Substitutions in an antibody Fv modelled against a DUF982 protein

An arginine at the start of an exposed strand marked this site on a DUF982 domain-containing protein from Hyphomicrobiales. The binder was an antibody Fv, numbered sequentially along each chain. All structures and effects described here came from comparing computed models, and none was measured.

Target: MNDRLWSEAVIIEAPGRQLRVESTRDAEICLRRYWPLKDGRALNLAREACQRALSGSASPDSARRAFVEAAREAEFEIRSWS

Starting Fv: VH: QVQLQESGPGLVKPSETLSLTCTVSGGSISSSNYLWGWIRQPPGKGLEWIGSISYSGSTNYNPSLKSRVTISVDTSKNQFSLKMNSMTAADTAVYYCARQGVLITISSGKFSPGEADYWGQGTLVTVSS VL: QSALTQPPSVSGAPGQRVAISCTGSSANIGGGSGVHWYQQLPRTAPKLLIYGNNKRPSGVPDRFSGSQSGTSASLVITGLQPEDEADYFCQSLDFSTDAAVFGTGTKVTVL

A model of the two together, with the target as the first chain:
Amino acid sequence: MNDRLWSEAVIIEAPGRQLRVESTRDAEICLRRYWPLKDGRALNLAREACQRALSGSASPDSARRAFVEAAREAEFEIRSWS
Amino acid sequence: QVQLQESGPGLVKPSETLSLTCTVSGGSISSSNYLWGWIRQPPGKGLEWIGSISYSGSTNYNPSLKSRVTISVDTSKNQFSLKMNSMTAADTAVYYCARQGVLITISSGKFSPGEADYWGQGTLVTVSS
Amino acid sequence: QSALTQPPSVSGAPGQRVAISCTGSSANIGGGSGVHWYQQLPRTAPKLLIYGNNKRPSGVPDRFSGSQSGTSASLVITGLQPEDEADYFCQSLDFSTDAAVFGTGTKVTVL
């Protein structure tokens, strides 16, 4: 499993807390353990993108982009800026 | 509405240990959504975060104070406490307890302090012989 | 303590606009957890004024607004009123030390 730091971390705001996500493995944990939705198009695409990146068949940044879209679908606020 | 109240001695001798307690009312200290923090302000000066504790006892401290600070929580009493060893005149300040938001770093499970949305009134602690 | 830099004082006449800068680094403000602002009236505890860069808690007038760009943040007060005369502090998480860090503080004077 390939797990490298993303070029830029993502901070998402859930009710009552913020979650700092720095890698594809962190994103996979969020999508599995901390996710308010049980289903969703962007959620399913993000889970697939994380698995492909962890297996080395896709870039970590592609998993990051998919995770951000899943977070938007779930109505998290995203506090990433550079 | 959540309220916080500091209690403890207002005078501490040099080299002695400060011990303060914060009592939380109108809400439970046992929430995973918050950290419980200590912040101080020397007279006429700025704010300095001392440290924070989760309901489960996980702590985070200001690196400059870490060697002499212990924060603890007693969920059965809805209280958290500050102990600061080796007090000097430079430690004279108003000490505030506060409720803080939390940031969770997924890779480590670490809780980090956020915004302080409720503050106690503060208690002046003077270090003098 | 690593402190965020604020101007020591700013002033304005009633009705005017003042802005308070808060300058940090990529390790704190630039880390994206959000910048928080506190108002401290004389002889009182600080009060949360803005959180997460630009959000107002219930009861805070909309003449207070905040923003963040890069490694800096700003608090803006429009329609300045006499009761706004206070000290203002910014705060961020510093990711290198995992510590909350406050700004140096700004005294706002209403002329």
């Amino acid at each position: 499993m390939n797990d490298r730091l993303w070029s830029e971390a993502v901070i998402i705001e859930a009710p009552g807390r913020q979650l700092r996500v720095e890698s594809t493995r962190d994103a996979e944990i969020c999508l599995r353990r901390y996710w308010p939705l049980k289903d969703g198009r962007a959620l399913n695409l993000a889970r697939e993108a994380c698995q492909r990146a962890l297996s080395g068949s896709a870039s970590p940044d592609s998993a990051r982009r998919a995770f951000v879209e899943a977070a938007r679908e779930a109505e998290f606020e995203i506090r990433s800026w550079s | 509405q959540v309220q916080l109240q500091e209690s403890g001695p207002g005078l501490v001798k040099p080299s002695e240990t400060l011990s303060l307690t914060c009592t939380v009312s109108g809400g439970s200290i046992s929430s995973s959504n918050y950290l419980w923090g200590w912040i101080r302000q020397p007279p006429g000066k700025g704010l300095e975060w001392i440290g924070s504790i989760s309901y489960s006892g996980s702590t985070n401290y200001n690196p400059s104070l870490k060697s002499r600070v212990t924060i603890s929580v007693d969920t059965s009493k809805n209280q958290f406490s500050l102990k600061m060893n080796s007090m000097t005149a430079a430690d004279t300040a108003v000490y505030y307890c506060a409720r803080q938001g939390v940031l969770i770093t997924i890779s480590s499970g670490k809780f980090s302090p956020g915004e302080a949305d409720y503050w106690g009134q503060g208690t002046l602690v003077t270090v003098s012989s | 303590q690593s402190a965020l830099t604020q101007p020591p004082s700013v002033s304005g006449a009633p009705g005017q606009r003042v802005a308070i800068s808060c300058t940090g680094s990529s390790a704190n403000i630039g880390g994206g957890s959000g910048v928080h602002w506190y108002q401290q009236l004389p002889r009182t505890a600080p009060k949360l004024l803005i959180y997460g860069n630009n959000k107002r808690p219930s009861g805070v007038p909309d003449r207070f607004s905040g923003s963040q760009s890069g490694t800096s943040a700003s608090l803006v007060i429009t329609g300045l009123q006499p009761e706004d005369e206070a000290d203002y502090f910014c705060q961020s998480l510093d990711f290198s030390t995992d510590a909350a860090v406050f700004g140096t503080g700004t005294k706002v004077t209403v002329l």

In the starting model, heavy-chain CDR-H3 ran alongside the target strand carrying Arg17, Gln18, Leu19 and Arg20, pairing with it backbone to backbone and reaching a neighboring helix. The light chain met the same strand and the region around target Arg79.

The first design changed heavy-chain isoleucine 106 to phenylalanine. The isoleucine nestled among target Leu19, Asp26, Ile29, Cys30 and Tyr34, and its backbone hydrogen-bonded to Arg20. The substitution was predicted to be severely damaging. No reliable bound arrangement emerged, which suggested that this pocket between strand and helix could not accommodate a rigid aromatic ring.

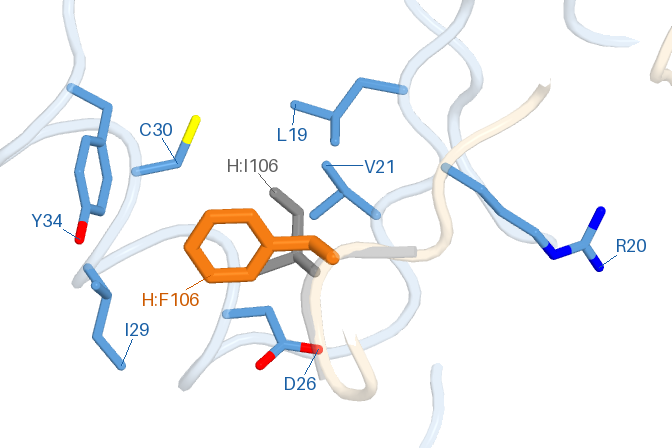
Heavy-chain isoleucine 106 to phenylalanine near target Leu19, Ile29 and Tyr34, with the old side chain gray, the new one orange and target residues blue. Dashes in these pictures mark polar contacts in a single prediction; the discussion ignores those that don't recur across predictions.

In CDR-L2, light-chain asparagine 53, which only grazed target Arg79, went to tryptophan. The modelled interaction stayed about level. The indole lay against target Ile11, Glu13, Glu77 and Arg79, and light-chain Lys55 no longer sat near the like charge of Arg79. These apparent gains brought no net benefit, and the asparagine stayed.

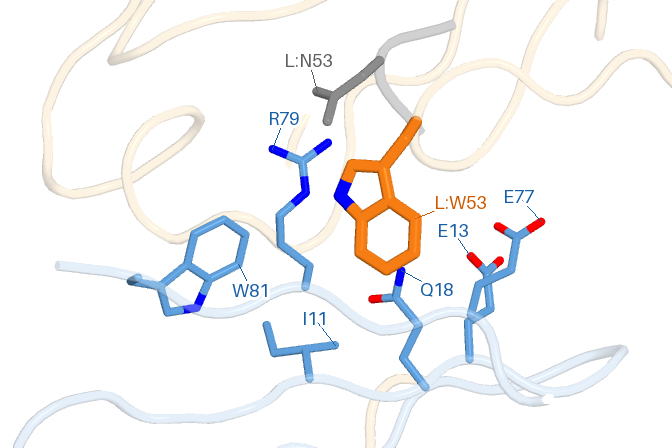
Light-chain asparagine 53 to tryptophan, with target Ile11, Glu13, Glu77 and Arg79.

Heavy-chain valine 102 to proline altered a residue that rested on target Arg17 and paired with the backbone of Gln18. The modelled interaction got weaker. Proline kept both contacts, and heavy-chain Tyr34 gained one with target Gly16, so the contacts did not explain the decline. The ring may have constrained the loop unfavorably.

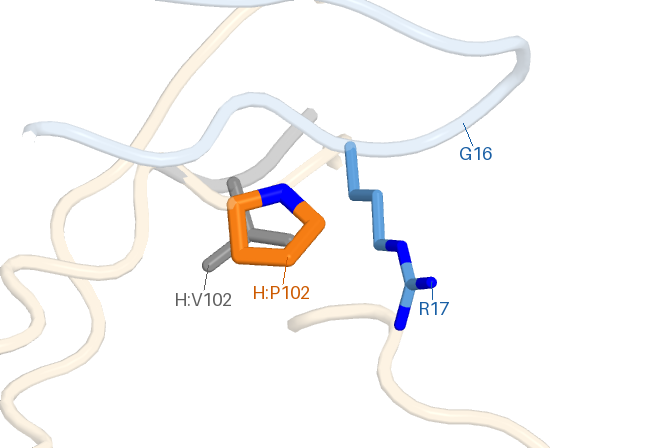
Heavy-chain valine 102 to proline, beside target Gly16 and Arg17.

Next came heavy-chain serine 107 to tyrosine, at a position that hydrogen-bonded to target Glu22 and Asp26. This was predicted to be highly damaging, and the complex could not be modelled with confidence. A broad, stiff ring probably fitted poorly against this acidic patch.

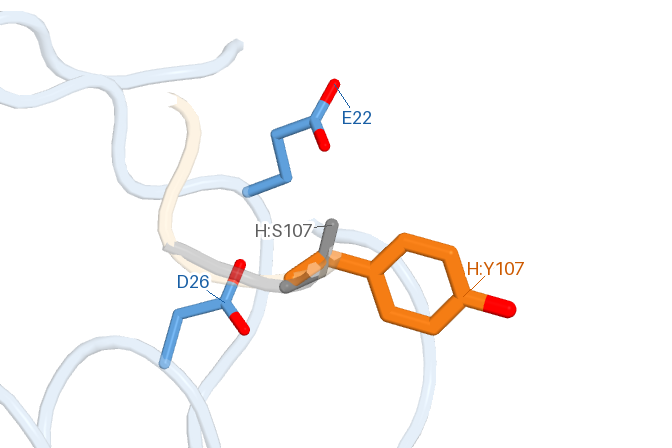
Heavy-chain serine 107 to tyrosine, near target Glu22 and Asp26.

Light-chain glycine 30, in CDR-L1, brushed target Trp81 and was changed to proline. A weaker modelled interaction followed. Proline made only glancing contact with target Ser82, while light-chain Ser33 lost its hydrogen bond to target Gln18 and light-chain Lys55 left the vicinity of Arg79. Stiffening the loop may have displaced its useful contact.

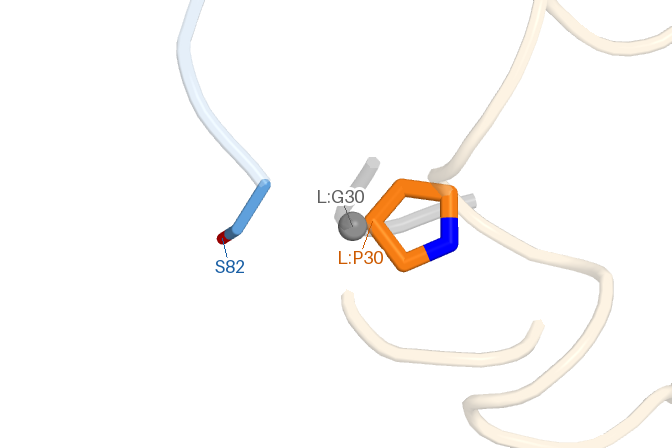
Light-chain glycine 30 to proline, with target Ser82.

Another design took light-chain glycine 32, in faint contact with target Ile11 and Arg79, to threonine. The substitution was predicted to be tolerated. Threonine touched target Trp81 and formed a backbone hydrogen bond with Arg79, and heavy-chain Val102 added one with target Gly16. Those gains may have merely offset the loss of glycine's flexibility, and the substitution was not retained.

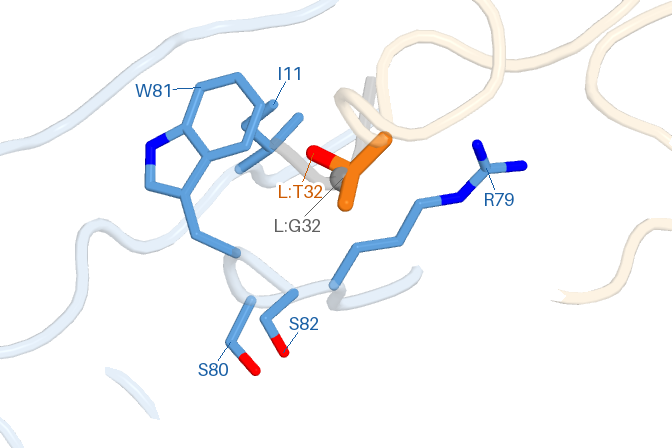
Light-chain glycine 32 to threonine, near target Ile11, Arg79 and Trp81.

In CDR-L3, light-chain phenylalanine 95 lay against target Arg20 and was changed to tryptophan. The modelled interaction was essentially unchanged. Tryptophan covered the same arginine, with added contacts from heavy-chain Val102 to target Gly16 and from light-chain Lys55 to target Glu77. Either aromatic face seemed adequate, and phenylalanine remained.

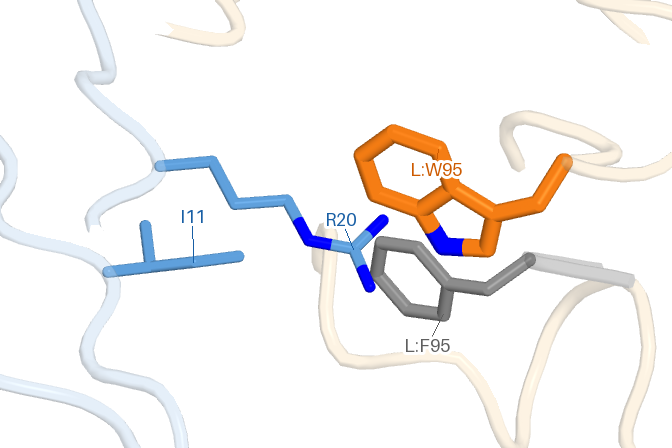
Light-chain phenylalanine 95 to tryptophan, with target Ile11 and Arg20.

Heavy-chain phenylalanine 111 to tyrosine added a hydroxyl to a CDR-H3 residue with no consistent target contact. The modelled interaction got stronger, and this design became the running best. Tyrosine made no lasting contact either, so the interface offered no direct explanation. An effect on the loop's own conformation was one possibility.

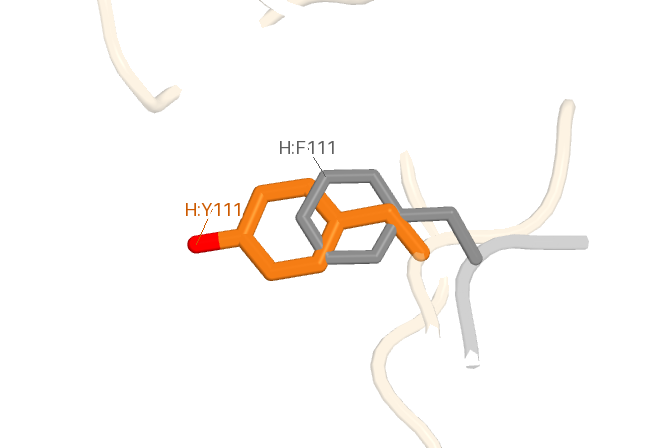
Heavy-chain phenylalanine 111 to tyrosine, with no target residue close enough to draw.

On that background, heavy-chain serine 107, hydrogen-bonded to target Glu22, was changed to lysine. This was predicted to be advantageous, and Lys107 joined Tyr111 in the running best. The lysine formed salt bridges with target Asp3 and Asp26, hydrogen-bonded to Ser23, and lay along Leu5 and Asp26. Unlike tyrosine, a flexible chain with a positive tip could apparently thread into the patch and complement its charge.

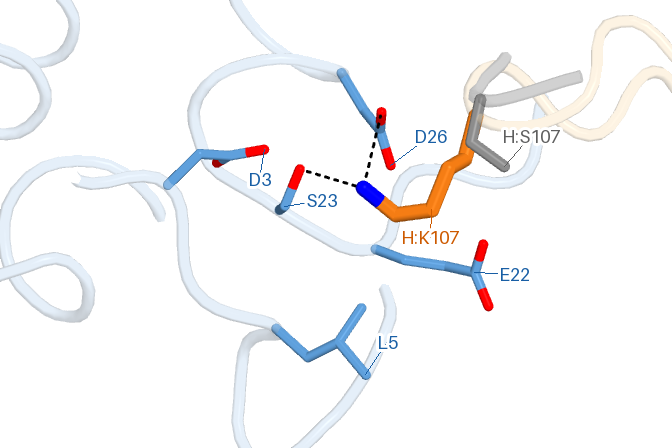
Heavy-chain serine 107 to lysine, among target Asp3, Leu5, Glu22, Ser23 and Asp26.

Light-chain serine 33 to phenylalanine replaced a small residue that made a backbone hydrogen bond with target Gln18. The modelled interaction became much weaker. That bond survived and the ring reached target Arg20, but heavy-chain Lys107 lost its hold on target Asp3, Leu5 and Ser23. The added bulk may have shifted the whole Fv, at a cost that new contacts from heavy-chain Val102 and Ile104 did not repay.

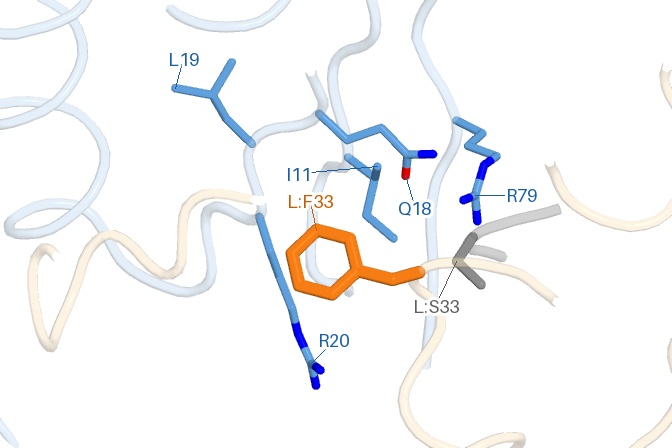
Light-chain serine 33 to phenylalanine, near target Gln18 and Arg20.

Heavy-chain lysine 107 to glutamate reversed the charge that had paired with target Asp3 and Asp26. The prediction was that this would be very damaging. No trustworthy complex was obtained, most likely because the new carboxylate was repelled by the acidic residues around it.

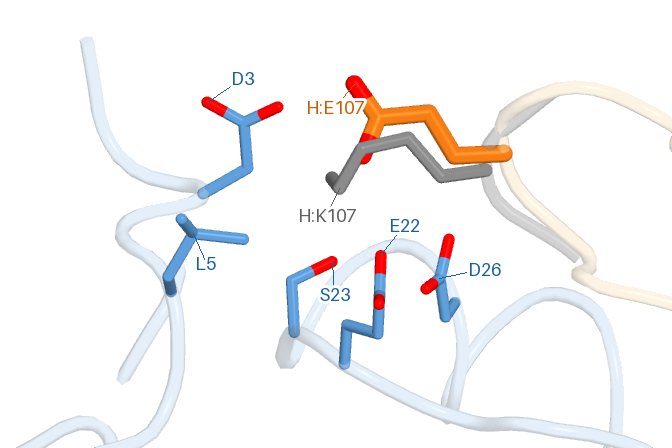
Heavy-chain lysine 107 to glutamate, with target Asp3, Glu22 and Asp26.

Heavy-chain valine 102 to glycine removed the side chain resting on target Arg17, next to the backbone pairing with Gln18. The modelled interaction weakened. Glycine paired with both target Gly16 and Gln18 but no longer packed on Arg17. Among other shifts, heavy-chain Ile106 lost target Leu19, and light-chain Ser33 swapped target Gln18 for Arg79. Taken with the proline result, this suggested that valine's preference for an extended backbone helped keep the loop in place.

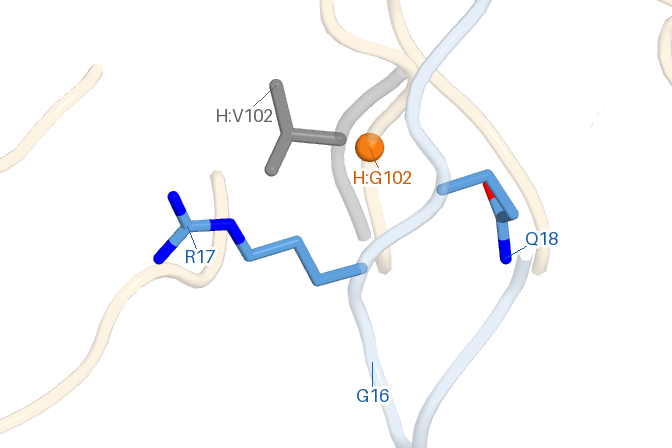
Heavy-chain valine 102 to glycine, beside target Gly16, Arg17 and Gln18.

Heavy-chain isoleucine 104 packed against target Arg17 and Leu19 while pairing with the backbone of Gln18 and Arg20. Changing it to alanine made the modelled interaction far weaker. The backbone bonds persisted, but the packing vanished. Strand pairing alone was apparently insufficient without a side chain long enough to reach those neighbors.

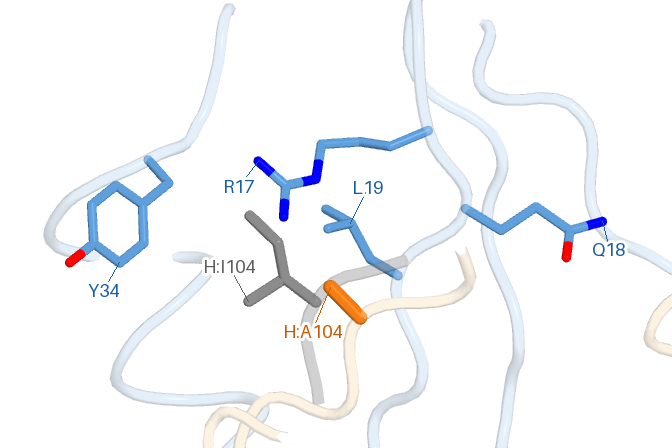
Heavy-chain isoleucine 104 to alanine, with target Arg17, Gln18 and Leu19.

Light-chain glycine 32 to serine revisited the position that skimmed target Ile11 and Arg79. It was predicted to be damaging. Serine made only marginal contact with those residues and target Ser80, although heavy-chain Thr105 now touched target Arg20. It may have sacrificed glycine's freedom without the compensation that threonine had found in an earlier background.

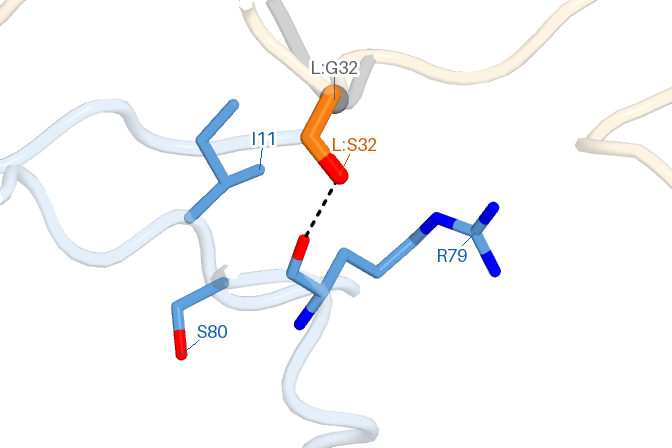
Light-chain glycine 32 to serine, near target Ile11, Arg79 and Ser80.

With light-chain serine 33 to isoleucine, the residue bonded to target Gln18 became branched and hydrophobic. The modelled interaction got weaker. The backbone hydrogen bond remained and no new contact appeared, leaving the cause unclear, though a small polar residue may simply have suited the space better.

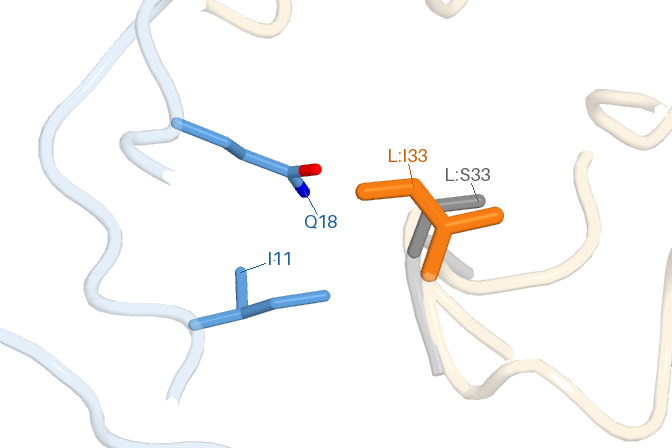
Light-chain serine 33 to isoleucine, with target Ile11 and Gln18.

Light-chain glycine 32, still only lightly touching target Ile11 and Arg79, was then changed to proline. This was predicted to be strongly damaging. Proline packed against target Ile11 and Trp81 and made a backbone hydrogen bond with Arg79, while light-chain Gly52 lost its own bond to that arginine. The contacts resembled those of the tolerated threonine, so proline's restricted backbone was the likelier problem.

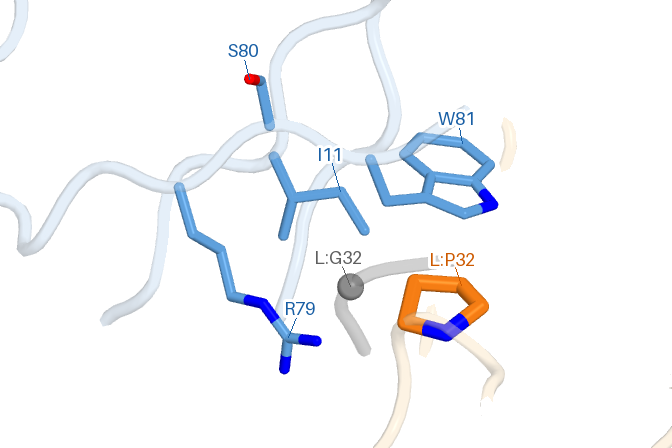
Light-chain glycine 32 to proline, near target Ile11, Arg79 and Trp81.

Light-chain serine 33 to valine placed a shorter branched side chain at the hydrogen bond to target Gln18. The modelled interaction weakened sharply. Valine touched target Ile11, but the hydrogen bond was gone. Since phenylalanine and isoleucine had kept that bond and still fallen behind, a poor fit for larger hydrophobic groups was probably the shared cause.

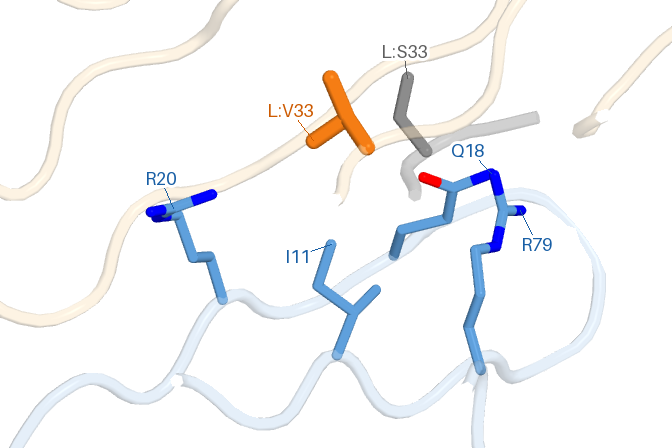
Light-chain serine 33 to valine, with target Ile11, Gln18 and Arg20.

Heavy-chain isoleucine 104 to glutamate put a charge where the side chain had packed on target Arg17 and Leu19. The substitution was predicted to be advantageous and entered the running best. Glutamate kept the strand pairing and the Leu19 contact and formed a salt bridge with Arg17. Heavy-chain Ser32 and Tyr111 also gained hydrogen bonds to that arginine, while light-chain Lys55 lost its salt bridge with target Glu13. Unlike alanine, glutamate seemed long enough to preserve packing, and its charge probably helped hold Arg17 within reach of the other polar groups.

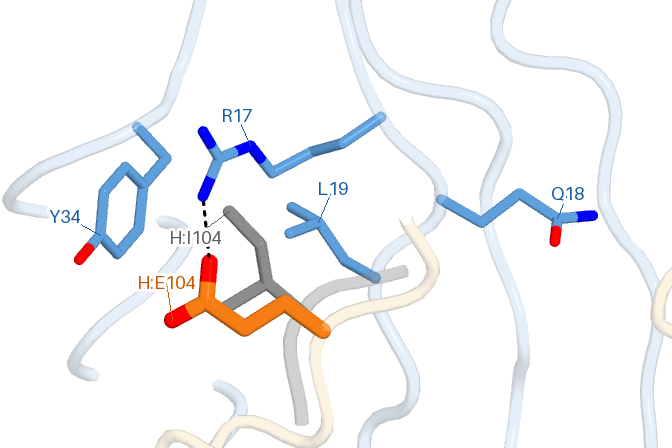
Heavy-chain isoleucine 104 to glutamate, with target Arg17, Gln18 and Leu19.

The best design overall carried three heavy-chain substitutions: phenylalanine 111 to tyrosine, serine 107 to lysine and isoleucine 104 to glutamate. Its interface was modelled with confidence, and its predicted interaction was far stronger than that of the starting Fv.

Final Fv: VH: QVQLQESGPGLVKPSETLSLTCTVSGGSISSSNYLWGWIRQPPGKGLEWIGSISYSGSTNYNPSLKSRVTISVDTSKNQFSLKMNSMTAADTAVYYCARQGVLETIKSGKYSPGEADYWGQGTLVTVSS VL: QSALTQPPSVSGAPGQRVAISCTGSSANIGGGSGVHWYQQLPRTAPKLLIYGNNKRPSGVPDRFSGSQSGTSASLVITGLQPEDEADYFCQSLDFSTDAAVFGTGTKVTVL

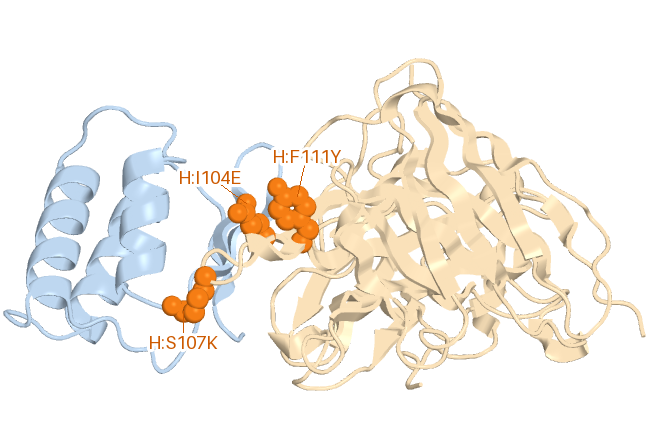
The whole final complex, with the target pale blue, the binder pale orange and side chains that differed from the start as orange spheres.

For this target, the predictions favored a CDR-H3 paired with the backbone of target Gln18 and Arg20, with side chains matched to the local charge. Heavy-chain position 104 did best with glutamate, reaching both target Arg17 and Leu19, and position 107 with lysine, facing target Asp3 and Asp26. Heavy-chain Ile106 suited the pocket between strand and helix, Val102 suited the paired segment, and Tyr111 ultimately offered Arg17 a hydroxyl. In the light chain, the models favored a small, polar Ser33 and flexible glycines at 30 and 32, though threonine was tolerated at 32. Either aromatic tried at light-chain 95 served against target Arg20.

The predictions argued against phenylalanine at heavy-chain 106, tyrosine or negative charge at 107, alanine at 104, and glycine or proline at 102. They also disfavored proline at light-chain 30 or 32, serine at 32 and hydrophobic replacements at 33. Extra packing from the light chain did not by itself strengthen the modelled interaction.